# Side-chain replacements at a nanobody interface with a Rhodoblastus histidine phosphatase family protein

The target was a histidine phosphatase family protein from Rhodoblastus: MSRQLLLLRHAKSSWDEPDLSDHERPLAKRGRKAGALLREFFRAEAIRPDLVLVSSAKRALETLDALNPWASPPPVEILPALYHAAPETILETIRAAPGSARILLVIAHNPGLHDFALRLSGASNAAPARRMAEAYPTGALAQFELDRPWAELELNGGKLTRFVTPKELSAMERAP

The starting nanobody, numbered sequentially along its chain, was: EVQLVESGGGLVQAGGSLRLSCVASGITISDHDMAWYRQPPGNERDWVATIVRDSTSYADSVKGRFTVSRDNAKNTLYLQMNSLEPEDTATYYCWDDDTSIWGQGTLVTVSS

Predicted structure:
């Protein structure tokens, strides 16, 4: 019954086109580079989502695109409700995930995603939880282990096992 | 310590205007991505506007009526709210993305 939940904040978006709506703003070049670092991390750690829930915002969709190619491409649900979603909406969206999904990737926005991640982790003193509490930058990834079905997920119900940022991943690549 | 303090809320009649302020300490706001959110009574917190350097974006519900700006010399973020409607009634919060710090909020009540 073990499940994994991966919470990814979309990568850095571009402000180069002031006439675009917020919903249609794409990734910046830095954001695409962060996506490539995350793709290599997923491959190196053998992280294989079997369902993706992604905000309809262009920057979230392009973050997902930057993770291609997958060894085994997951099904993708594009959800307008995740666009600037509050933490309560993120929780209800995850609760609605099919019970057959074991490794769920959610791509969404701060502050709702950060607040949800903190509430899911609860009062942990572990080093990943302390780092996550300090900041949740664009392209950051939190990984949780859960022991309940999605429909029964409650706050404090997740064990944060990993928190990584593009800055950390970039530093690891430069270190031989 | 980083602090954000909102002010300028109050009671205003529909069609009126208010300007909210968010005074920052512990950060230099010109270096940070910042936003305004609002929480209507009994509802979730909704995104209102974002400012990144000189670029701004707005929720559809406020576009053309609200303007976010900042005064770097006063280290203050502003939200100018024009043509206010009863649906704009909410507690307004400023938020700093880089530190994940919220202000404590300022209440705006728009009466008909």

All structures and binding outcomes described here were computed predictions, not measurements.

## The CDR loops at target Trp15, Lys12 and Arg9

The first mutant combined four binder replacements: His32 to Asn, Val52 to Ile, Asp98 to Arg and Thr99 to Ala. Val52 had rested against target Trp15 and Thr99 had grazed target Glu134, while the others had no steady partner. The mutant ranked far lower than the starting design, which remained the template, the best design so far. Ile52 still met target Trp15, but binder Thr50 and Ser57 lost that ring, and binder Asp33 lost its salt bridge to target Lys12. No single replacement could be blamed.

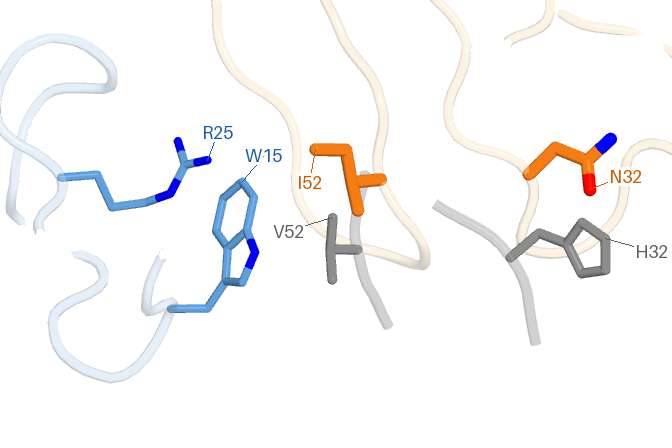
Val52 to Ile and His32 to Asn with target Trp15 and Arg25, showing old side chains in gray, new ones in orange and target residues in blue. Dashes in these pictures mark polar contacts in a single prediction; the discussion ignores those that don't recur across predictions.

Ser57 to Phe was paired with Asp97 to Leu. Ser57 had touched target Trp15 and hydrogen-bonded to target Asp22, and Asp97 had formed a salt bridge with target Arg9. This pair ranked far lower, and the nanobody could not be placed reliably. Exchanging polar partners of charged residues for hydrophobic groups was a plausible cause.

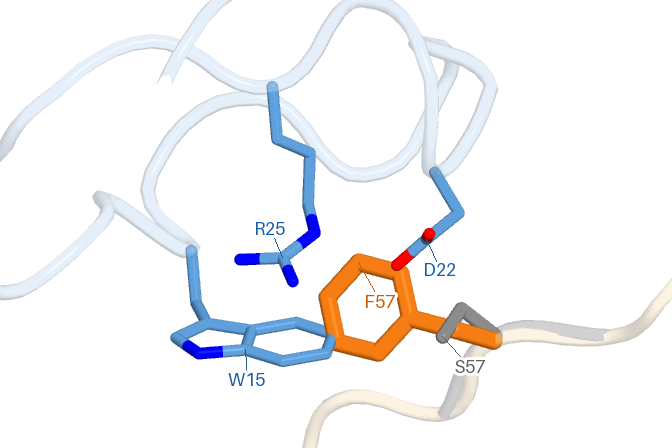
Ser57 to Phe, laid onto the template's pose, with target Trp15, Asp22 and Arg25.

Val52 to Ile and Ser55 to Gly altered CDR2 residues that both lay against target Trp15. The result ranked far below the template. No dependable pose emerged, so crowding by isoleucine and loosening of the loop by glycine remained conjectures.

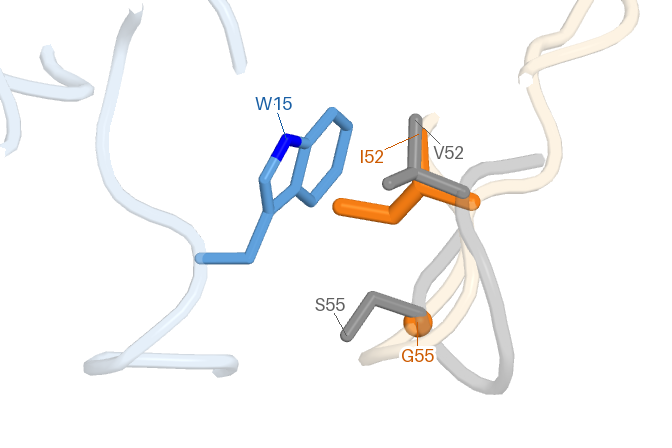
Val52 to Ile and Ser55 to Gly, superposed on the template's pose, beside target Trp15.

Ser55 to Tyr, made alone, enlarged one of those neighbors of target Trp15. It ranked about level with the template and was not kept. The tyrosine retained the contact and also reached target Pro18, so there appeared to be room for a ring, although the added contact brought no evident benefit.

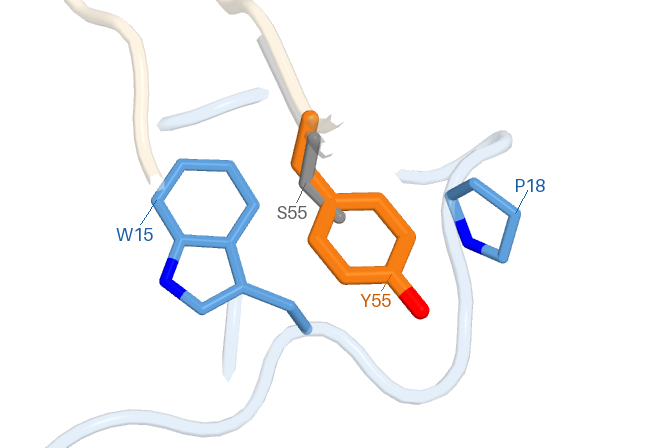
Ser55 to Tyr with target Trp15 and Pro18.

The next mutant carried Asp33 to Glu, at the salt bridge to target Lys12, and Val52 to Thr, against target Trp15. It ranked far lower. Thr52 stayed on the ring, but Glu33 only brushed target Lys12 and Trp15. The longer acid may have had the wrong reach for the bridge, though a more polar residue at position 52 could also have contributed.

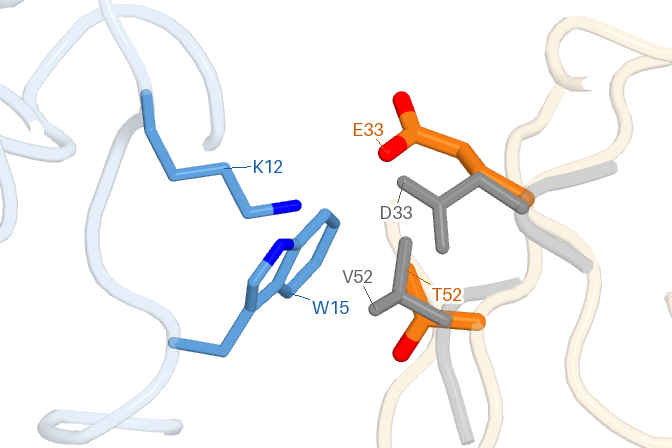
Asp33 to Glu and Val52 to Thr with target Lys12 and Trp15.

## CDR3 and the CDR2 flank

Ser55 to Leu, beside target Trp15, was combined with Trp95 to Met, where the indole had covered target Asn110 and Pro111. The combination fell far below the template in rank. Leu55 touched target Trp15 and Pro18, while Met95 kept only target Pro111. The pose shifted, and binder Ser57 lost its contact and hydrogen bond with target Asp22. A flexible methionine may have seated the nanobody less well than a broad ring, but its effect was not isolated.

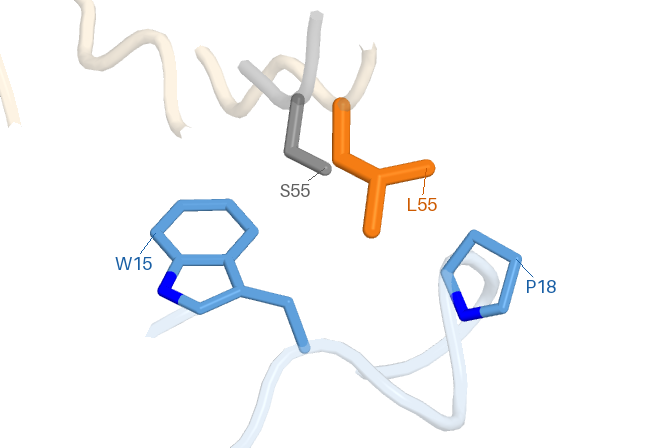
Ser55 to Leu with target Trp15 and Pro18.

Asp98 to Gln neutralized a CDR3 residue that had no lasting contact with the target. This mutant ranked higher and became the template. Gln98 made only glancing contact with target Glu134 and Ala135, so relief of charge repulsion near that glutamate seemed a likelier reason than packing.

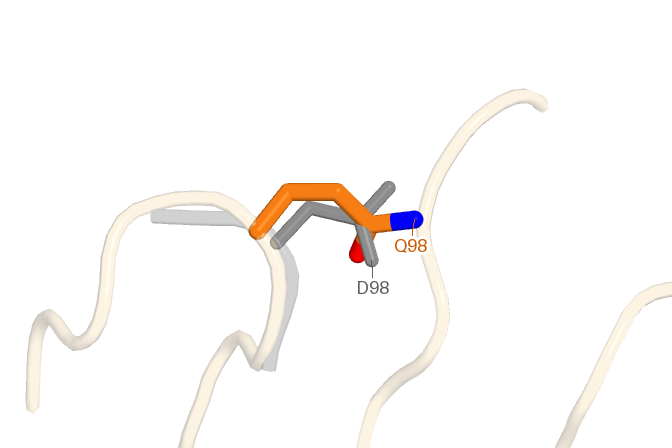
Asp98 to Gln, with no target residue near enough to be drawn.

On this template, Asp97 to Lys reversed the charge of the residue bridged to target Arg9. The mutant ranked far lower and had no reliable placement. Since the replacement stood alone, position 97 was clearly sensitive, probably because an attraction to the arginine had become a repulsion.

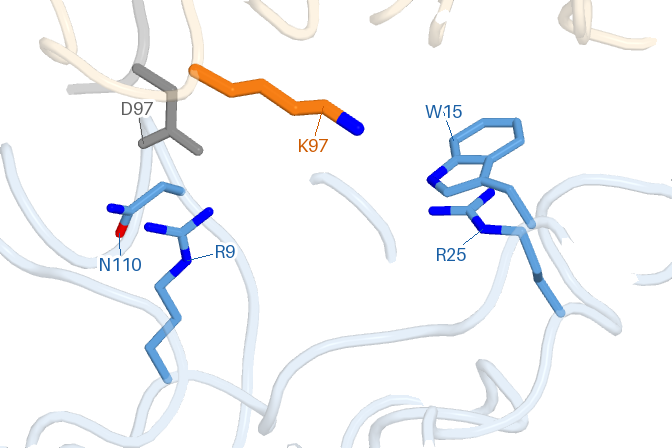
Asp97 to Lys with target Arg9, Trp15, Arg25 and Asn110.

Thr50 to Ser removed a methyl group beside target Trp15, and the accompanying Ser100 to Ala removed a hydroxyl from a residue hydrogen-bonded to target His114. Together they ranked far lower, leaving the pose uncertain. Either small loss might have been responsible.

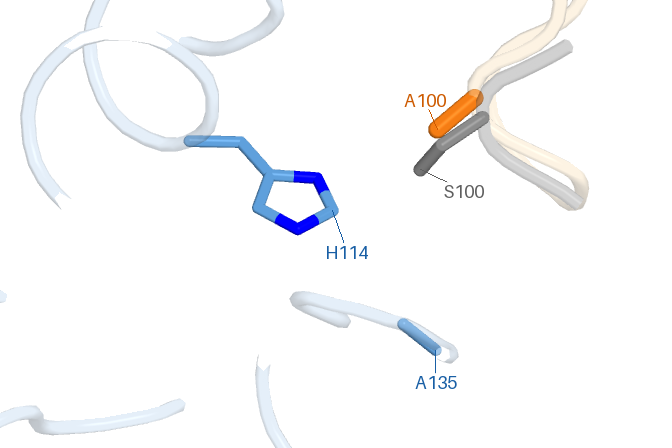
Ser100 to Ala with target His114 and Ala135.

Ser55 to Tyr, at the contact with target Trp15, was then made on the Gln98 template. The ranking was essentially unchanged, and the template stood. Tyr55 lay against the tryptophan while binder Thr50 lost touch with it, which suggested that one contact had been traded for another.

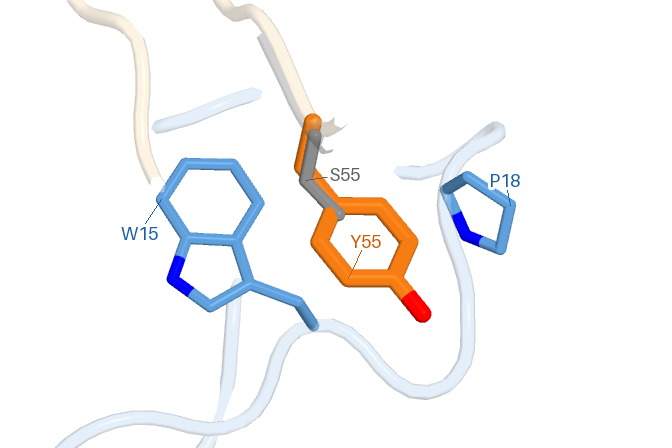
Ser55 to Tyr on the Gln98 template, with target Trp15 and Pro18.

Another mutant joined Ser55 to Tyr with Ser100 to Asn, replacing the serines that met target Trp15 and His114, respectively. It ranked higher, and both replacements were carried forward. Tyr55 again met target Trp15 as Thr50 lost it, while Asn100 leaned on target His114 and hydrogen-bonded to target Asp115. Because the tyrosine alone had been neutral, the gain probably came from the longer reach of the amide, alone or in concert with Tyr55.

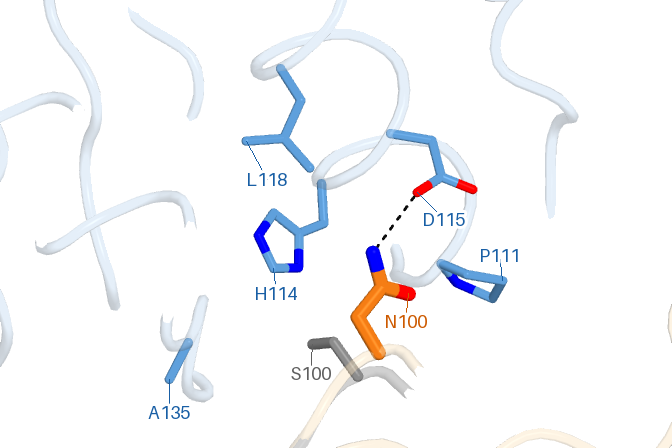
Ser100 to Asn with target Pro111, His114, Asp115, Leu118 and Ala135.

## Around the target loop from Lys12 to Arg25

Ile29 to Leu, Val52 to His, Ser57 to Gly and Gln98 to Asp were introduced together. Ile29 had no steady partner, Val52 and Ser57 lay against target Trp15, Ser57 also hydrogen-bonded to target Asp22, and Gln98 skimmed target Glu134 and Ala135. The mutant ranked higher and became the template, despite undoing the earlier replacement at position 98. His52 met target Trp15, whereas Leu29, Gly57 and Asp98 made no steady contacts. Elsewhere, binder Thr50 regained target Trp15, Tyr55 reached target Pro18, and Glu44 touched target Glu88. Histidine and glycine may have let CDR2 settle differently, but the credit could not be divided.

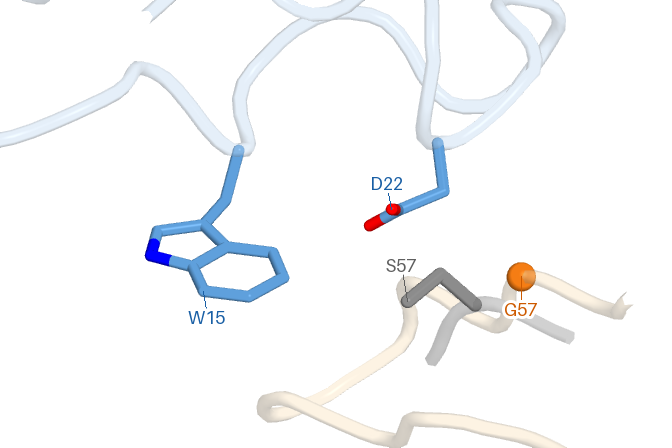
Ser57 to Gly with target Trp15 and Asp22.

Asp33 to Val and Asp97 to Gly removed two binder acids. By then Asp33 only grazed target Lys12 and Trp15, while Asp97 still bridged to target Arg9. A far lower rank followed, with no trustworthy pose. Loss of that bridge was the likelier cause, in line with the other replacements of Asp97, though Val33 could not be excluded.

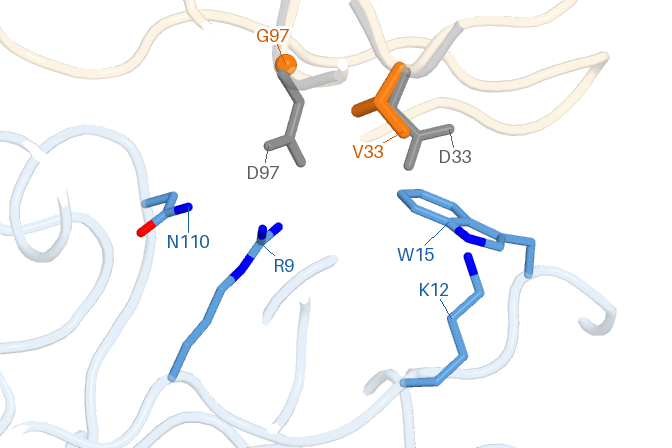
Asp33 to Val and Asp97 to Gly, laid onto the template's pose, with target Arg9, Lys12, Trp15 and Asn110.

Tyr55 to Ser restored the starting residue. In this template the tyrosine lay against target Trp15, Pro18 and Arg25 and hydrogen-bonded to the backbone of target Leu20 and Asp22. The reversion ranked lower. Ser55 reached only target Trp15, suggesting that a once neutral tyrosine had become useful as its surroundings changed and it engaged more of the loop.

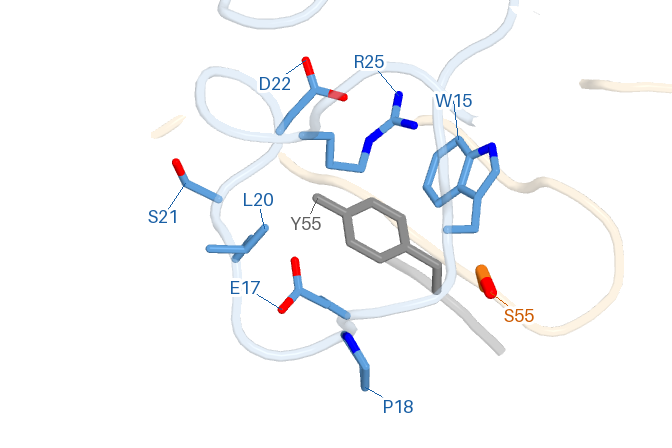
Tyr55 to Ser with target Trp15, Glu17, Pro18, Leu20, Ser21, Asp22 and Arg25.

Asp33 to Gly, His52 to Tyr, Tyr55 to Phe and Asn100 to Ser came next. His52 had met target Trp15 and Tyr55 the surrounding loop, with light contacts from Asp33 to target Lys12 and Trp15 and from Asn100 to target Pro111, His114 and Asp115. This set ranked lower than the template. Tyr52 kept target Trp15, Gly33 had no steady partner, and Ser100 just reached target His114. Phe55 spread over target Trp15, Pro18, Ser21, Asp22 and Arg25 without the backbone hydrogen bonds, so its missing hydroxyl was one possible explanation among several.

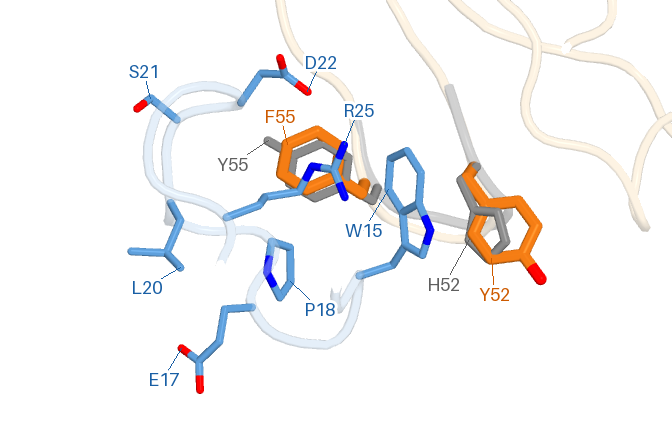
Tyr55 to Phe and His52 to Tyr with the target loop, including Trp15, Pro18, Leu20, Asp22 and Arg25.

## The target helix at Pro111, His114 and Asp115

Asn100 to His replaced the amide that lightly touched target Pro111, His114 and Asp115. The mutant ranked neither appreciably higher nor lower and was not adopted. His100 sat against target Pro111 and His114 and hydrogen-bonded to target Asp115. The site seemed to accept another hydrogen-bonding side chain, although the fuller contacts gave no advantage.

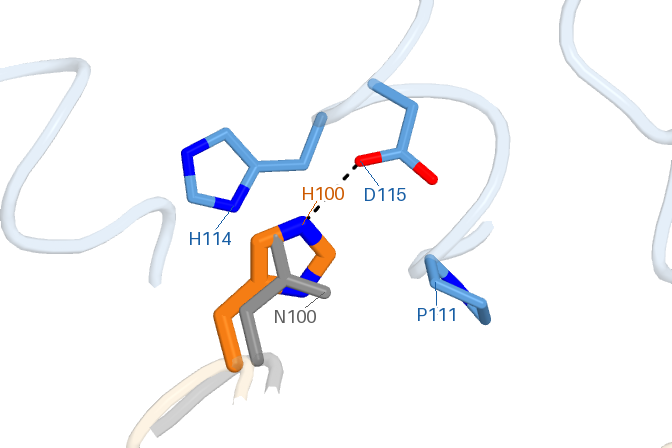
Asn100 to His with target Pro111, His114 and Asp115.

His52 to Phe and Tyr55 to Trp, both at the target's Trp15 loop, were combined with Trp95 to Leu and Asn100 to Glu. Trp95 had covered target Asn110 and Pro111, and Asn100 had bordered target Pro111, His114 and Asp115. The mutant ranked far lower and could not be positioned with confidence. Crowding at the loop, loss of the indole at position 95 and an acid near target Asp115 were all possible causes.

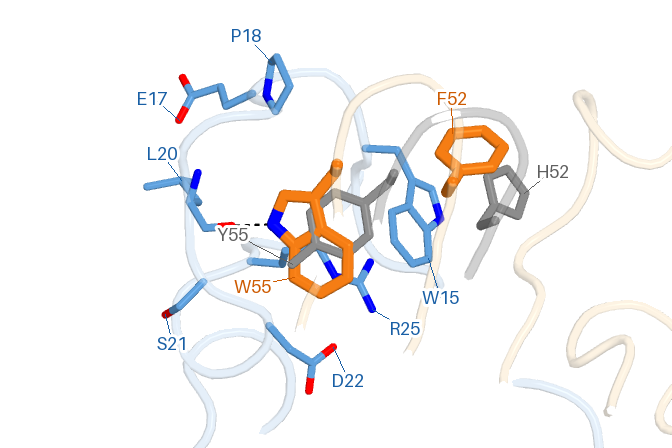
Tyr55 to Trp and His52 to Phe with the target loop, including Trp15, Pro18, Asp22 and Arg25.

## The interface as a whole

The best design carried Ile29 to Leu, Val52 to His, Ser55 to Tyr, Ser57 to Gly and Ser100 to Asn. It ranked far higher than the starting nanobody, and its interface was predicted with confidence.

Its sequence was: EVQLVESGGGLVQAGGSLRLSCVASGITLSDHDMAWYRQPPGNERDWVATIHRDYTGYADSVKGRFTVSRDNAKNTLYLQMNSLEPEDTATYYCWDDDTNIWGQGTLVTVSS

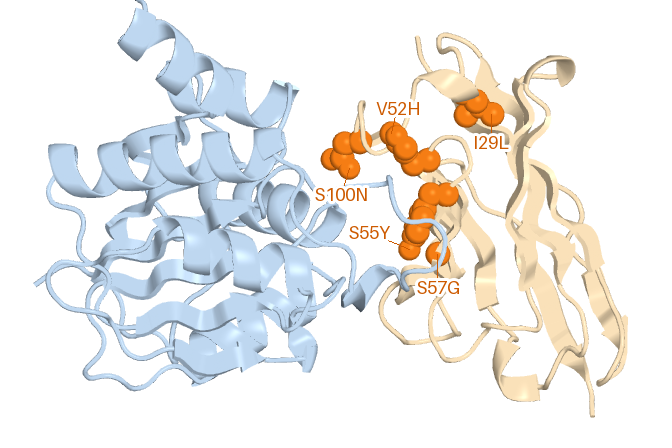
The whole final complex, with the target in pale blue, the binder in pale orange and side chains that differ from the start as orange spheres.

The predictions favored an aspartate at binder position 97, opposite target Arg9, and an aromatic cluster of binder Tyr37, Trp95 and Trp102 around target Pro111. The framework also set Trp47 against target Asp22 and His84, and Glu44 within hydrogen-bonding reach of target Thr89, although framework positions were never varied. At target Trp15, the preferred arrangement was binder Thr50, His52 and Tyr55, with glycine at 57 and the tyrosine supplying both a ring for packing and hydrogen bonds to the target backbone. Position 100 was best served by a neutral hydrogen-bonding residue, asparagine or histidine, near target His114 and Asp115.

The predictions argued most directly against a positive charge at binder position 97 and against shortening Tyr55 once it had engaged the loop. With less certainty, because the replacements came in groups, they also disfavored uncharged residues at 97, aliphatic substitutes for Trp95, isoleucine or threonine at 52, alanine or glutamate at 100, and replacement of Asp33 or Thr50.